# Substitutions in a minibinder against Daphnia peptidyl-tRNA hydrolase

The target is peptidyl-tRNA hydrolase from Daphnia, possibly just one domain of it: MEWPCFNFAFGGFAFGFVVGFITPKLKSVIYNRVLVHLNQPTKMVVVVRNNLGMGKGKIASQCAHAAVECYKTGLKTDHKIVKIWLASGQPKVVVKVDTEEELLSIAAISTKKGLINCLIKDAGKTQLEPYTTTVLGIGPGKKQDIDLVTGHLKLL

The starting design is a helical minibinder of 68 residues: QRPMTMSEREQAIDNLERMKAEGSNEEKIAYLREVAASGIDDDDAASIVYHAVRDMDDPEEFLERVLA

This is the structural model for those sequences.
């Protein structure tokens, strides 16, 4: 036995001492890493209407809005997938389409497949018309399922 | 914290396999807690815990018991 056994229960702890205490922080880290390994990869995708002439700050704020709304929806509808996604570092991908029609089509497909999705509309306090649909958030969800809907789209 | 050696890892896996055949879940929980608290790196601790729970009927439930 390469790990020494110091008169501790059958098969003993090889480091020669017993530490019977796990800190809350260490517990959380181990839990999250094991949880991620037990489950399939997850992600969130945000689809941006690239034809609106939005500046970088506006795009960033609308994507953030989509992420928050999808998270809130996920907490109500699929708490487990949200927990796994959080534990894996909340992976997100931002992609683009050119038209509202493409965006709405992807939203409809996402809904039909049972994926969490949220359309974001601008309040009209910018260069855009009031209630312009700007982005679509999809997920969190299984990477494989989301890729079937969005895998053909170009990165922003 | 310190990295787990390959010999230490092999022994931990051997101990877990013996406990699977002979031991109780309570013995397995106690052992995993000792490994997790031993001062080894988080990645190594998580790897050992994963090996112990991945083949169980309800791995997440048992994981929660280990870390309770």
């Amino acid at each position: 036995m390469e790990w020494p056994c110091f008169n501790f229960a059958f098969g003993g702890f090889a480091f020669g001492f017993v530490v019977g205490f796990i800190t809350p922080k260490l517990k959380s880290v181990i839990y999250n890493r094991v949880l991620v390994h037990l489950n399939q990869p997850t992600k969130m995708v945000v689809v941006v209407r690239n034809n609106l002439g939005m500046g970088k700050g506006k795009i960033a704020s609308q994507c953030a809005h989509a992420a928050v709304e999808c998270y809130k929806t996920g907490l109500k509808t699929d708490h487990k997938i949200v927990k796994i996604w959080l534990a894996s570092g909340q992976p997100k991908v931002v992609v683009k389409v050119d038209t509202e029609e493409e965006l709405l089509s992807i939203a409809a497909i996402s809904t039909k497949k049972g994926l969490i999705n949220c359309l974001i509309k601008d309040a009209g306090k910018t260069q855009l018309e009031p209630y312009t649909t700007t982005v679509l958030g999809i997920g969190p969800g299984k990477k494989q399922d989301i890729d079937l809907v969005t895998g053909h789209l170009k990165l922003l | 914290q310190r990295p787990m050696t390959m010999s230490e890892r092999e022994q931990a896996i051997d101990n877990l396999e013996r406990m699977k055949a002979e031991g109780s879940n309570e013995e397995k929980i106690a052992y995993l807690r000792e490994v997790a608290a031993s001062g080894i790196d988080d990645d190594d601790a998580a790897s050992i815990v994963y090996h112990a729970v991945r083949d169980m009927d309800d791995p997440e439930e048992f994981l929660e018991r280990v870390l309770a």

The site takes in two helical stretches of the target, Leu26 to Leu38 and His79 to Ser88, along with the loop residues Ile22 and Pro41. The starting design has no reliable placement on it.

All structures here are modeled, so every effect on binding is a prediction and none is a measurement. Each candidate is made from, and compared with, the best design so far, called the parent.

## 1. V53K

The first candidate carries V53K, which is predicted to reduce binding. It replaces a small, branched hydrophobic side chain in the binder's third helix with a long, positive one. Neither design docks convincingly, so no contact can explain the loss.

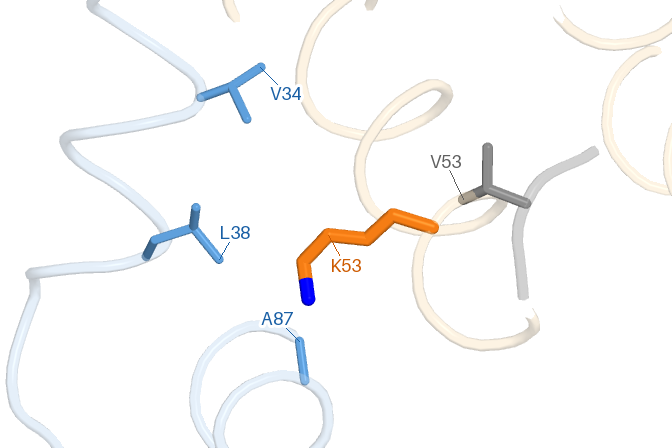
V53K near target Val34, Leu38 and Ala87, with the old side chain gray, the new one orange and target residues blue, as in all the close-ups. The close-ups each come from a single predicted structure, whose polar contacts are dashed; the text counts only contacts that most of the models share.

## 2. E8D, Y50F and E64F

Together, E8D, Y50F and E64F push predicted binding downward. They shorten an acid in the binder's first helix, remove a hydroxyl in the third and replace an acid with an aromatic ring in the fourth. The placement remains uncertain, and the three effects cannot be separated.

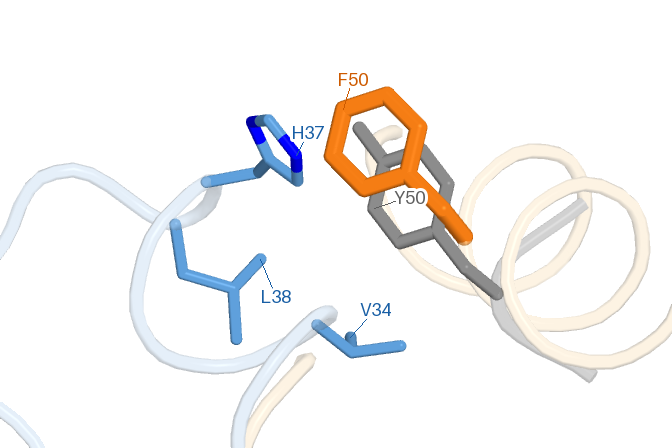
Y50F with target Val34, His37 and Leu38.

## 3. M6E

M6E appears to improve binding in the model, and this candidate becomes the parent. The binder now settles into a credible pose, although Glu6, in its first helix, makes no consistent contact with the target. An acid may suit an exposed position near the start of a helix better than methionine does, but the contacts give no explanation.

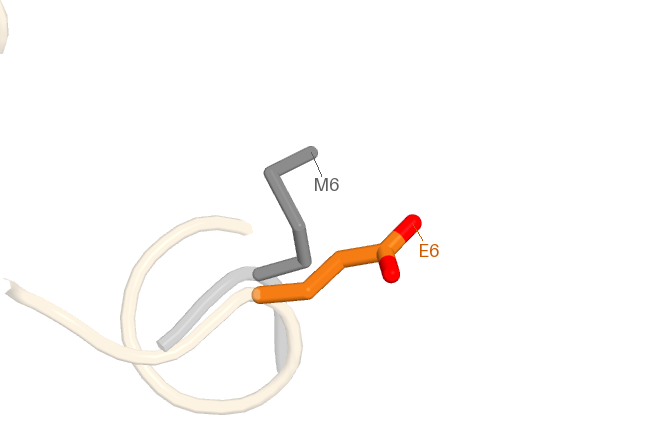
M6E, with the old binder laid onto the new pose and no target residue close enough to draw.

## 4. H51L

The H51L candidate is predicted to underperform the parent. His51, in the binder's third helix, has no lasting contact with the target, and with leucine there the pose becomes uncertain. The added hydrophobic surface may simply lack a partner.

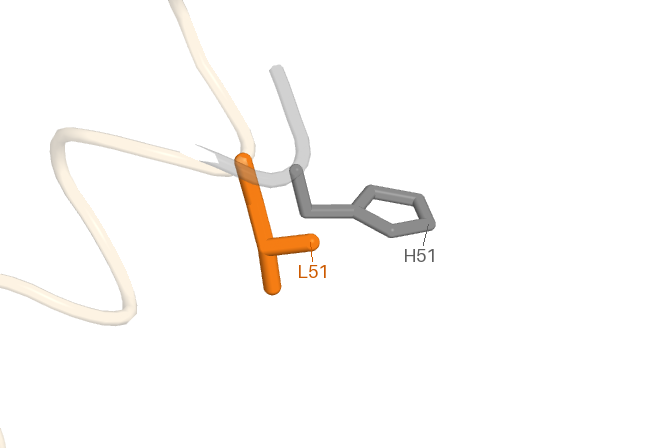
H51L, with no target residue close enough to draw.

## 5. K28R

With K28R, computed binding is weaker than the parent's. Lys28, in the binder's second helix, does not engage the target steadily. Arginine keeps the charge but ends in a broader group, and the model loses its clear placement for reasons the contacts do not reveal.

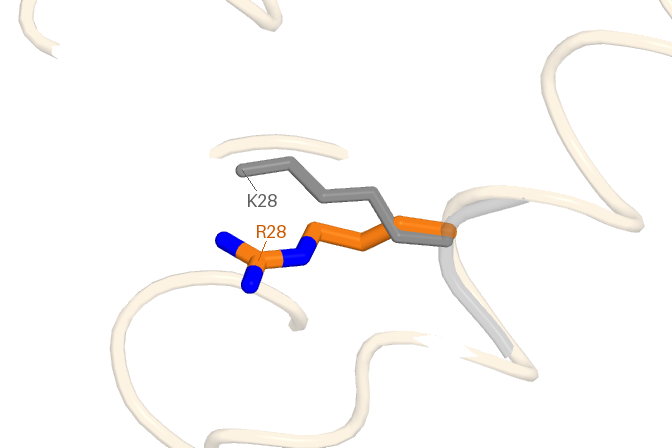
K28R, with the variant laid onto the parent's pose and no target residue close enough to draw.

## 6. R54K

For R54K, the prediction is stronger binding, and the substitution is kept. Arg54, in the binder's third helix, only grazes target Leu38, and lysine does the same. The slimmer side chain may fit more easily at the edge of the interface, though no new contact supports that idea.

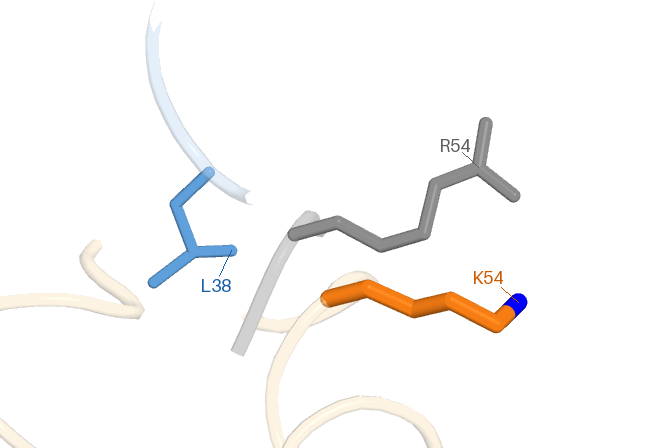
R54K beside target Leu38.

## 7. R9F

R9F pushes predicted binding sharply downward. Arg9, in the binder's first helix, makes no stable target contact, and phenylalanine leaves the binder without a dependable pose. Trading a charge for an aromatic ring may be costly when the ring has nothing to rest against.

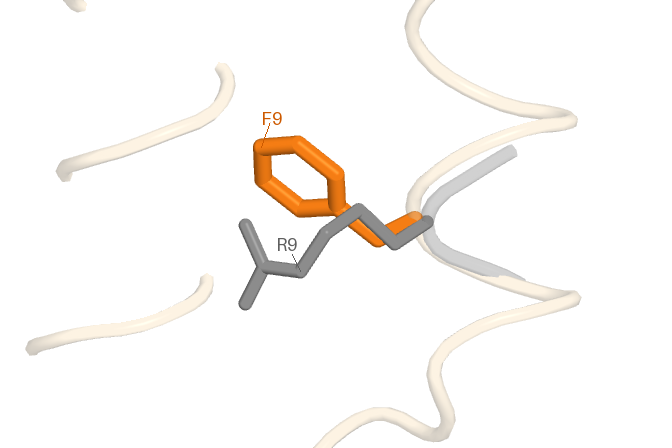
R9F, with the variant laid onto the parent's pose and no target residue close enough to draw.

## 8. H51L

H51L, now in a parent containing Lys54, appears to impair binding in the model. This time the binder stays docked, but neither histidine nor leucine at position 51 holds a contact with the target. In this arrangement, leucine seems to have no packing to offer.

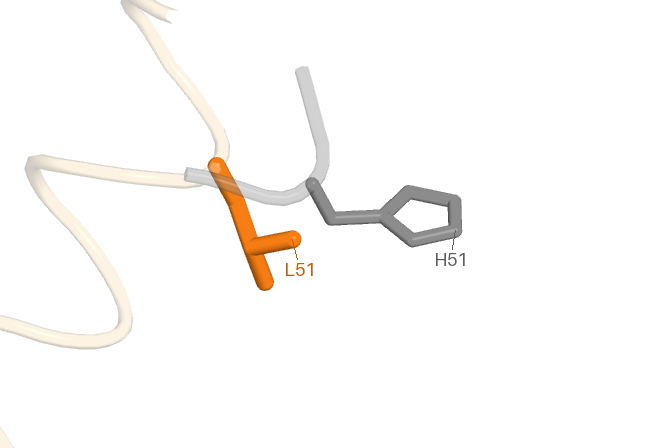
H51L in the Lys54 background, with no target residue close enough to draw.

## 9. P59I

The P59I candidate is predicted to fall far short of the parent. Pro59, early in the binder's fourth helix, rests against target Leu38, whereas the isoleucine variant cannot be placed reliably. Both residues are nonpolar, so proline's compact ring or its restraint of the backbone probably matters more than hydrophobicity alone.

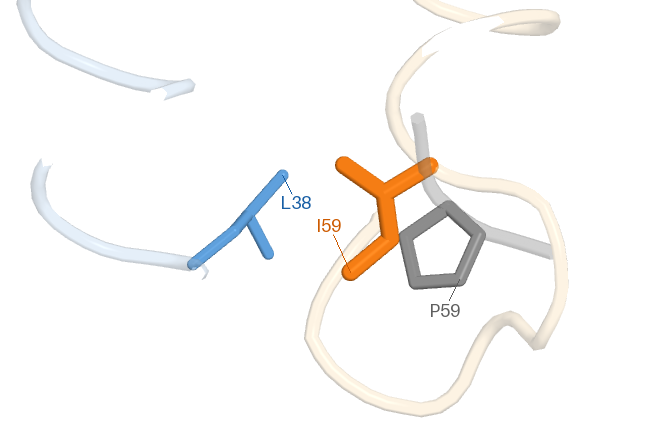
P59I near target Leu38, with the variant laid onto the parent's pose.

## 10. L67I

With L67I, computed binding is much weaker. Leu67, near the end of the binder's fourth helix, lies against target Lys27 and Tyr31, and isoleucine keeps both partners, so no lost contact accounts for the drop. Isoleucine branches closer to the backbone, which could spoil the fit or make the helix less stable.

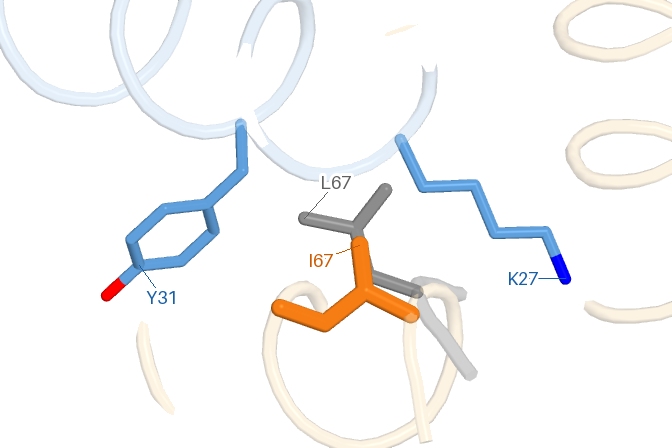
L67I against target Lys27 and Tyr31.

## 11. D43E

For D43E, the prediction is a large loss of binding. Asp43, in the binder's third helix, forms a salt bridge with target Arg33. Glutamate preserves it, but the pose shifts.

The binder's own Arg33 gains packing against target Ile22. Meanwhile, binder Asp42 leaves target Ile30, and binder Glu64 loses both its packing on target Tyr31 and its salt bridge to target Lys83. One reading is that the extra methylene keeps the charge pair only by displacing the rest of the binder.

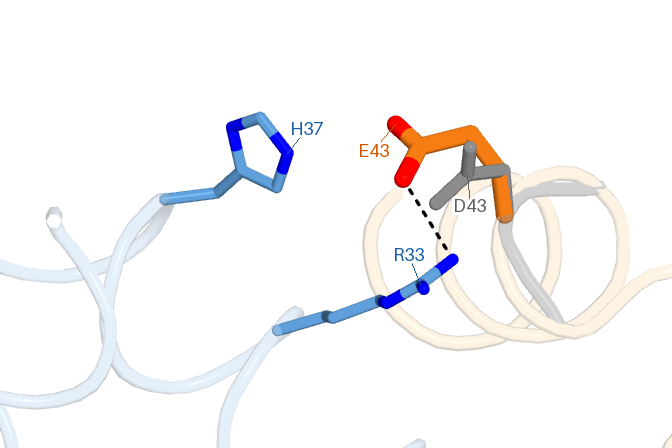
D43E with target Arg33 and His37, with the old binder laid onto the new pose.

## 12. Q1G, R9F and I40R

Together, Q1G, R9F and I40R push predicted binding far downward. In the parent, the binder's terminal Gln1 just brushes target Leu26, while Arg9 and the loop residue Ile40 have no regular partners. The candidate has no trustworthy pose. R9F alone has a similar effect, so this says little about the other two substitutions.

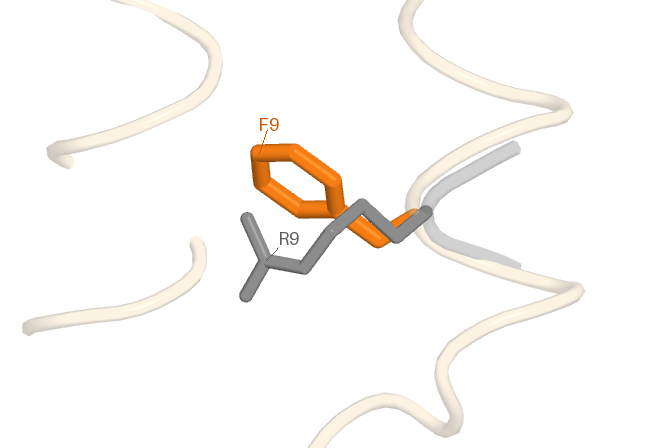
R9F from this set, with the variant laid onto the parent's pose and no target residue close enough to draw.

## 13. E34K

E34K appears to have little or no effect on modeled binding, and the parent stays. Position 34, in the binder's second helix, makes no sustained target contact with either side chain. That probably explains why it tolerates a reversal of charge.

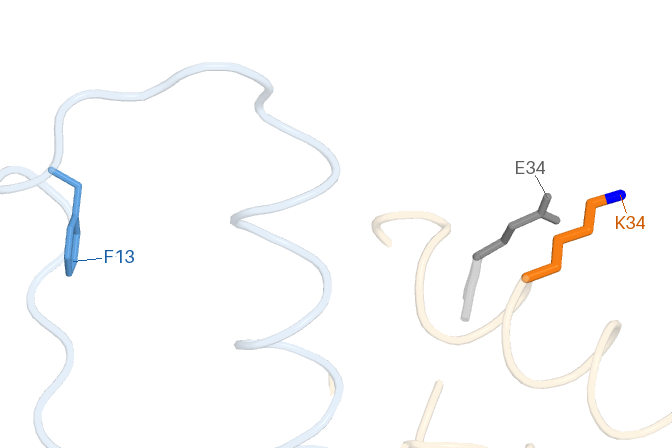
E34K with target Phe13.

## 14. R9F, I40R and H51L

The candidate combining R9F, I40R and H51L is predicted to outperform the parent by a wide margin, and all three are carried forward. The binder takes a different pose, in which positions that previously had no steady partners reach the target.

Binder Phe9 packs against target Lys80, Lys83 and Ile84, while binder Leu51 meets target Ile84 and Ala87. Binder Arg40 only skims target Ala9. Lysine has a long hydrocarbon stem, so these two lysines, with Ile84 and Ala87, can offer a nonpolar face to an aromatic ring and a leucine.

On this same parent, R9F and H51L each lower predicted binding alone, as does R9F with I40R and Q1G. The substitutions therefore seem to cooperate, perhaps because Phe9 and Leu51 together hold the pose that buries them. No single one can take the credit, and the role of Arg40 is unresolved.

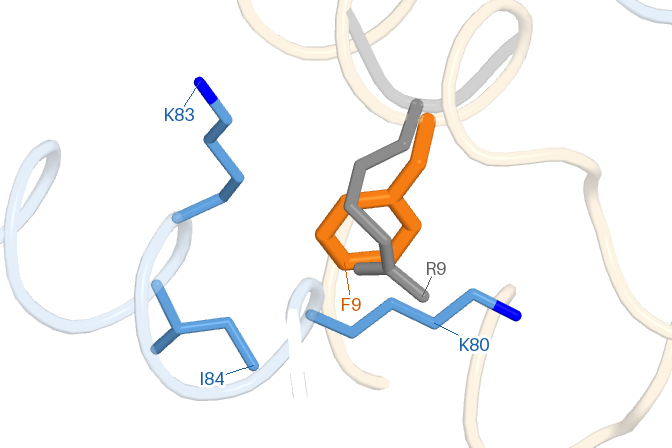
R9F from this set against target Lys80, Lys83 and Ile84, with the old binder laid onto the new pose.

## 15. D42P

With D42P, computed binding improves, giving a new parent. Asp42, at the start of the binder's third helix, lies against target Val29, Ile30 and Arg33. Proline instead contacts target Leu26 and Val29. Its nonpolar ring plausibly suits these neighbors better than a carboxylate, and proline is often comfortable in a helix's first turn.

The pose shifts, and binder Tyr31, Arg33 and Leu67 lose their packing against target Phe6, Ile22 and Lys27, respectively. A design can thus shed contacts and still be favored.

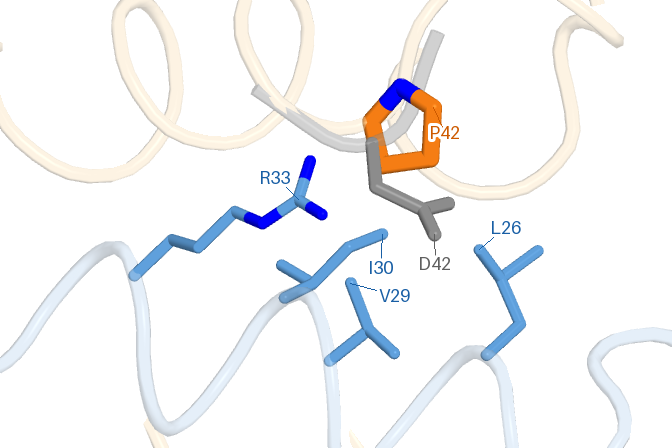
D42P with target Leu26, Val29, Ile30 and Arg33.

## 16. E6K

For E6K, the prediction is reduced binding. In the parent's current pose, binder Glu6 packs against target His79 and forms a salt bridge with target Lys83. Lysine keeps the packing but loses the bridge, putting like charges near each other, which probably explains the decline.

Elsewhere, binder Ser38 gains contact with target Phe17, while binder Ile13 and Leu67 lose their packing against target Lys83 and Ile30, respectively.

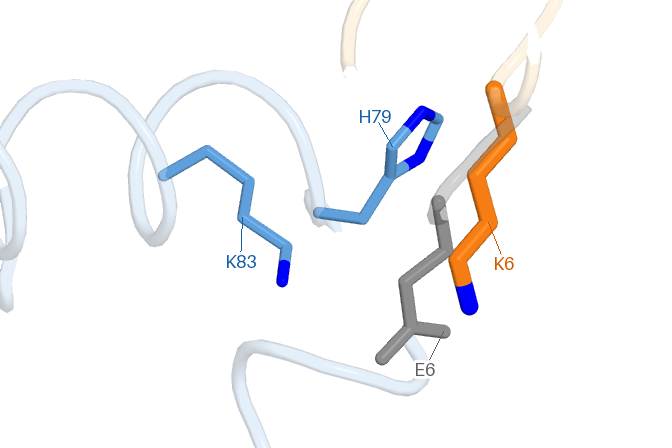
E6K beside target His79 and Lys83.

## The resulting design

The best design overall is candidate 15, which carries M6E, R9F, I40R, D42P, H51L and R54K. It has a confidently modeled interface and is predicted to bind far better than the starting design.

Its sequence is: QRPMTESEFEQAIDNLERMKAEGSNEEKIAYLREVAASGRDPDDAASIVYLAVKDMDDPEEFLERVLA

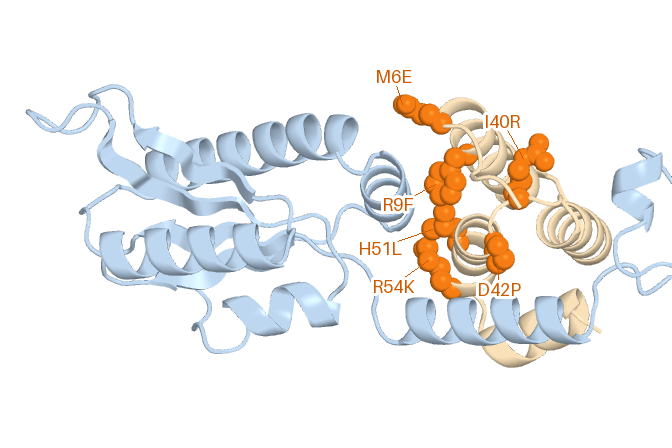
The whole final complex, with the target pale blue, the binder pale orange and side chains that differ from the start shown as orange spheres.

## What this target wants from a binder

The predictions favor nonpolar packing against both target helices. On one, binder Phe9 and Leu51 share target Ile84, joined by Tyr50, which also reaches target His37 and Leu38. Along the other, binder Pro42 meets target Leu26 and Val29, Val49 and Leu63 meet Val34, Pro59 meets Leu38, and Leu67 meets Ile30 and Tyr31.

Around this packing, the models favor acids facing the target's positive residues. Binder Glu6 and Glu10 pair with target Lys83, Asp44 with Lys80, and the short Asp43 with Arg33. Binder Ser47 hydrogen-bonds to target His37, and backbone hydrogen bonds tie the binder's two ends to target Lys80 and Lys27. At the edge, binder Lys54 rests against target Ser88. Many of these positions are never varied alone, so their roles are inferred from the structure.

The predictions argue against lysine at binder position 6 and against adding Phe9 or Leu51 in isolation. They also disfavor glutamate at 43 and isoleucine at 59 or 67, although those were tried only in the earlier pose. At these positions, matching charge or hydrophobicity does not seem to be enough, and the side chain's length and shape need to fit as well.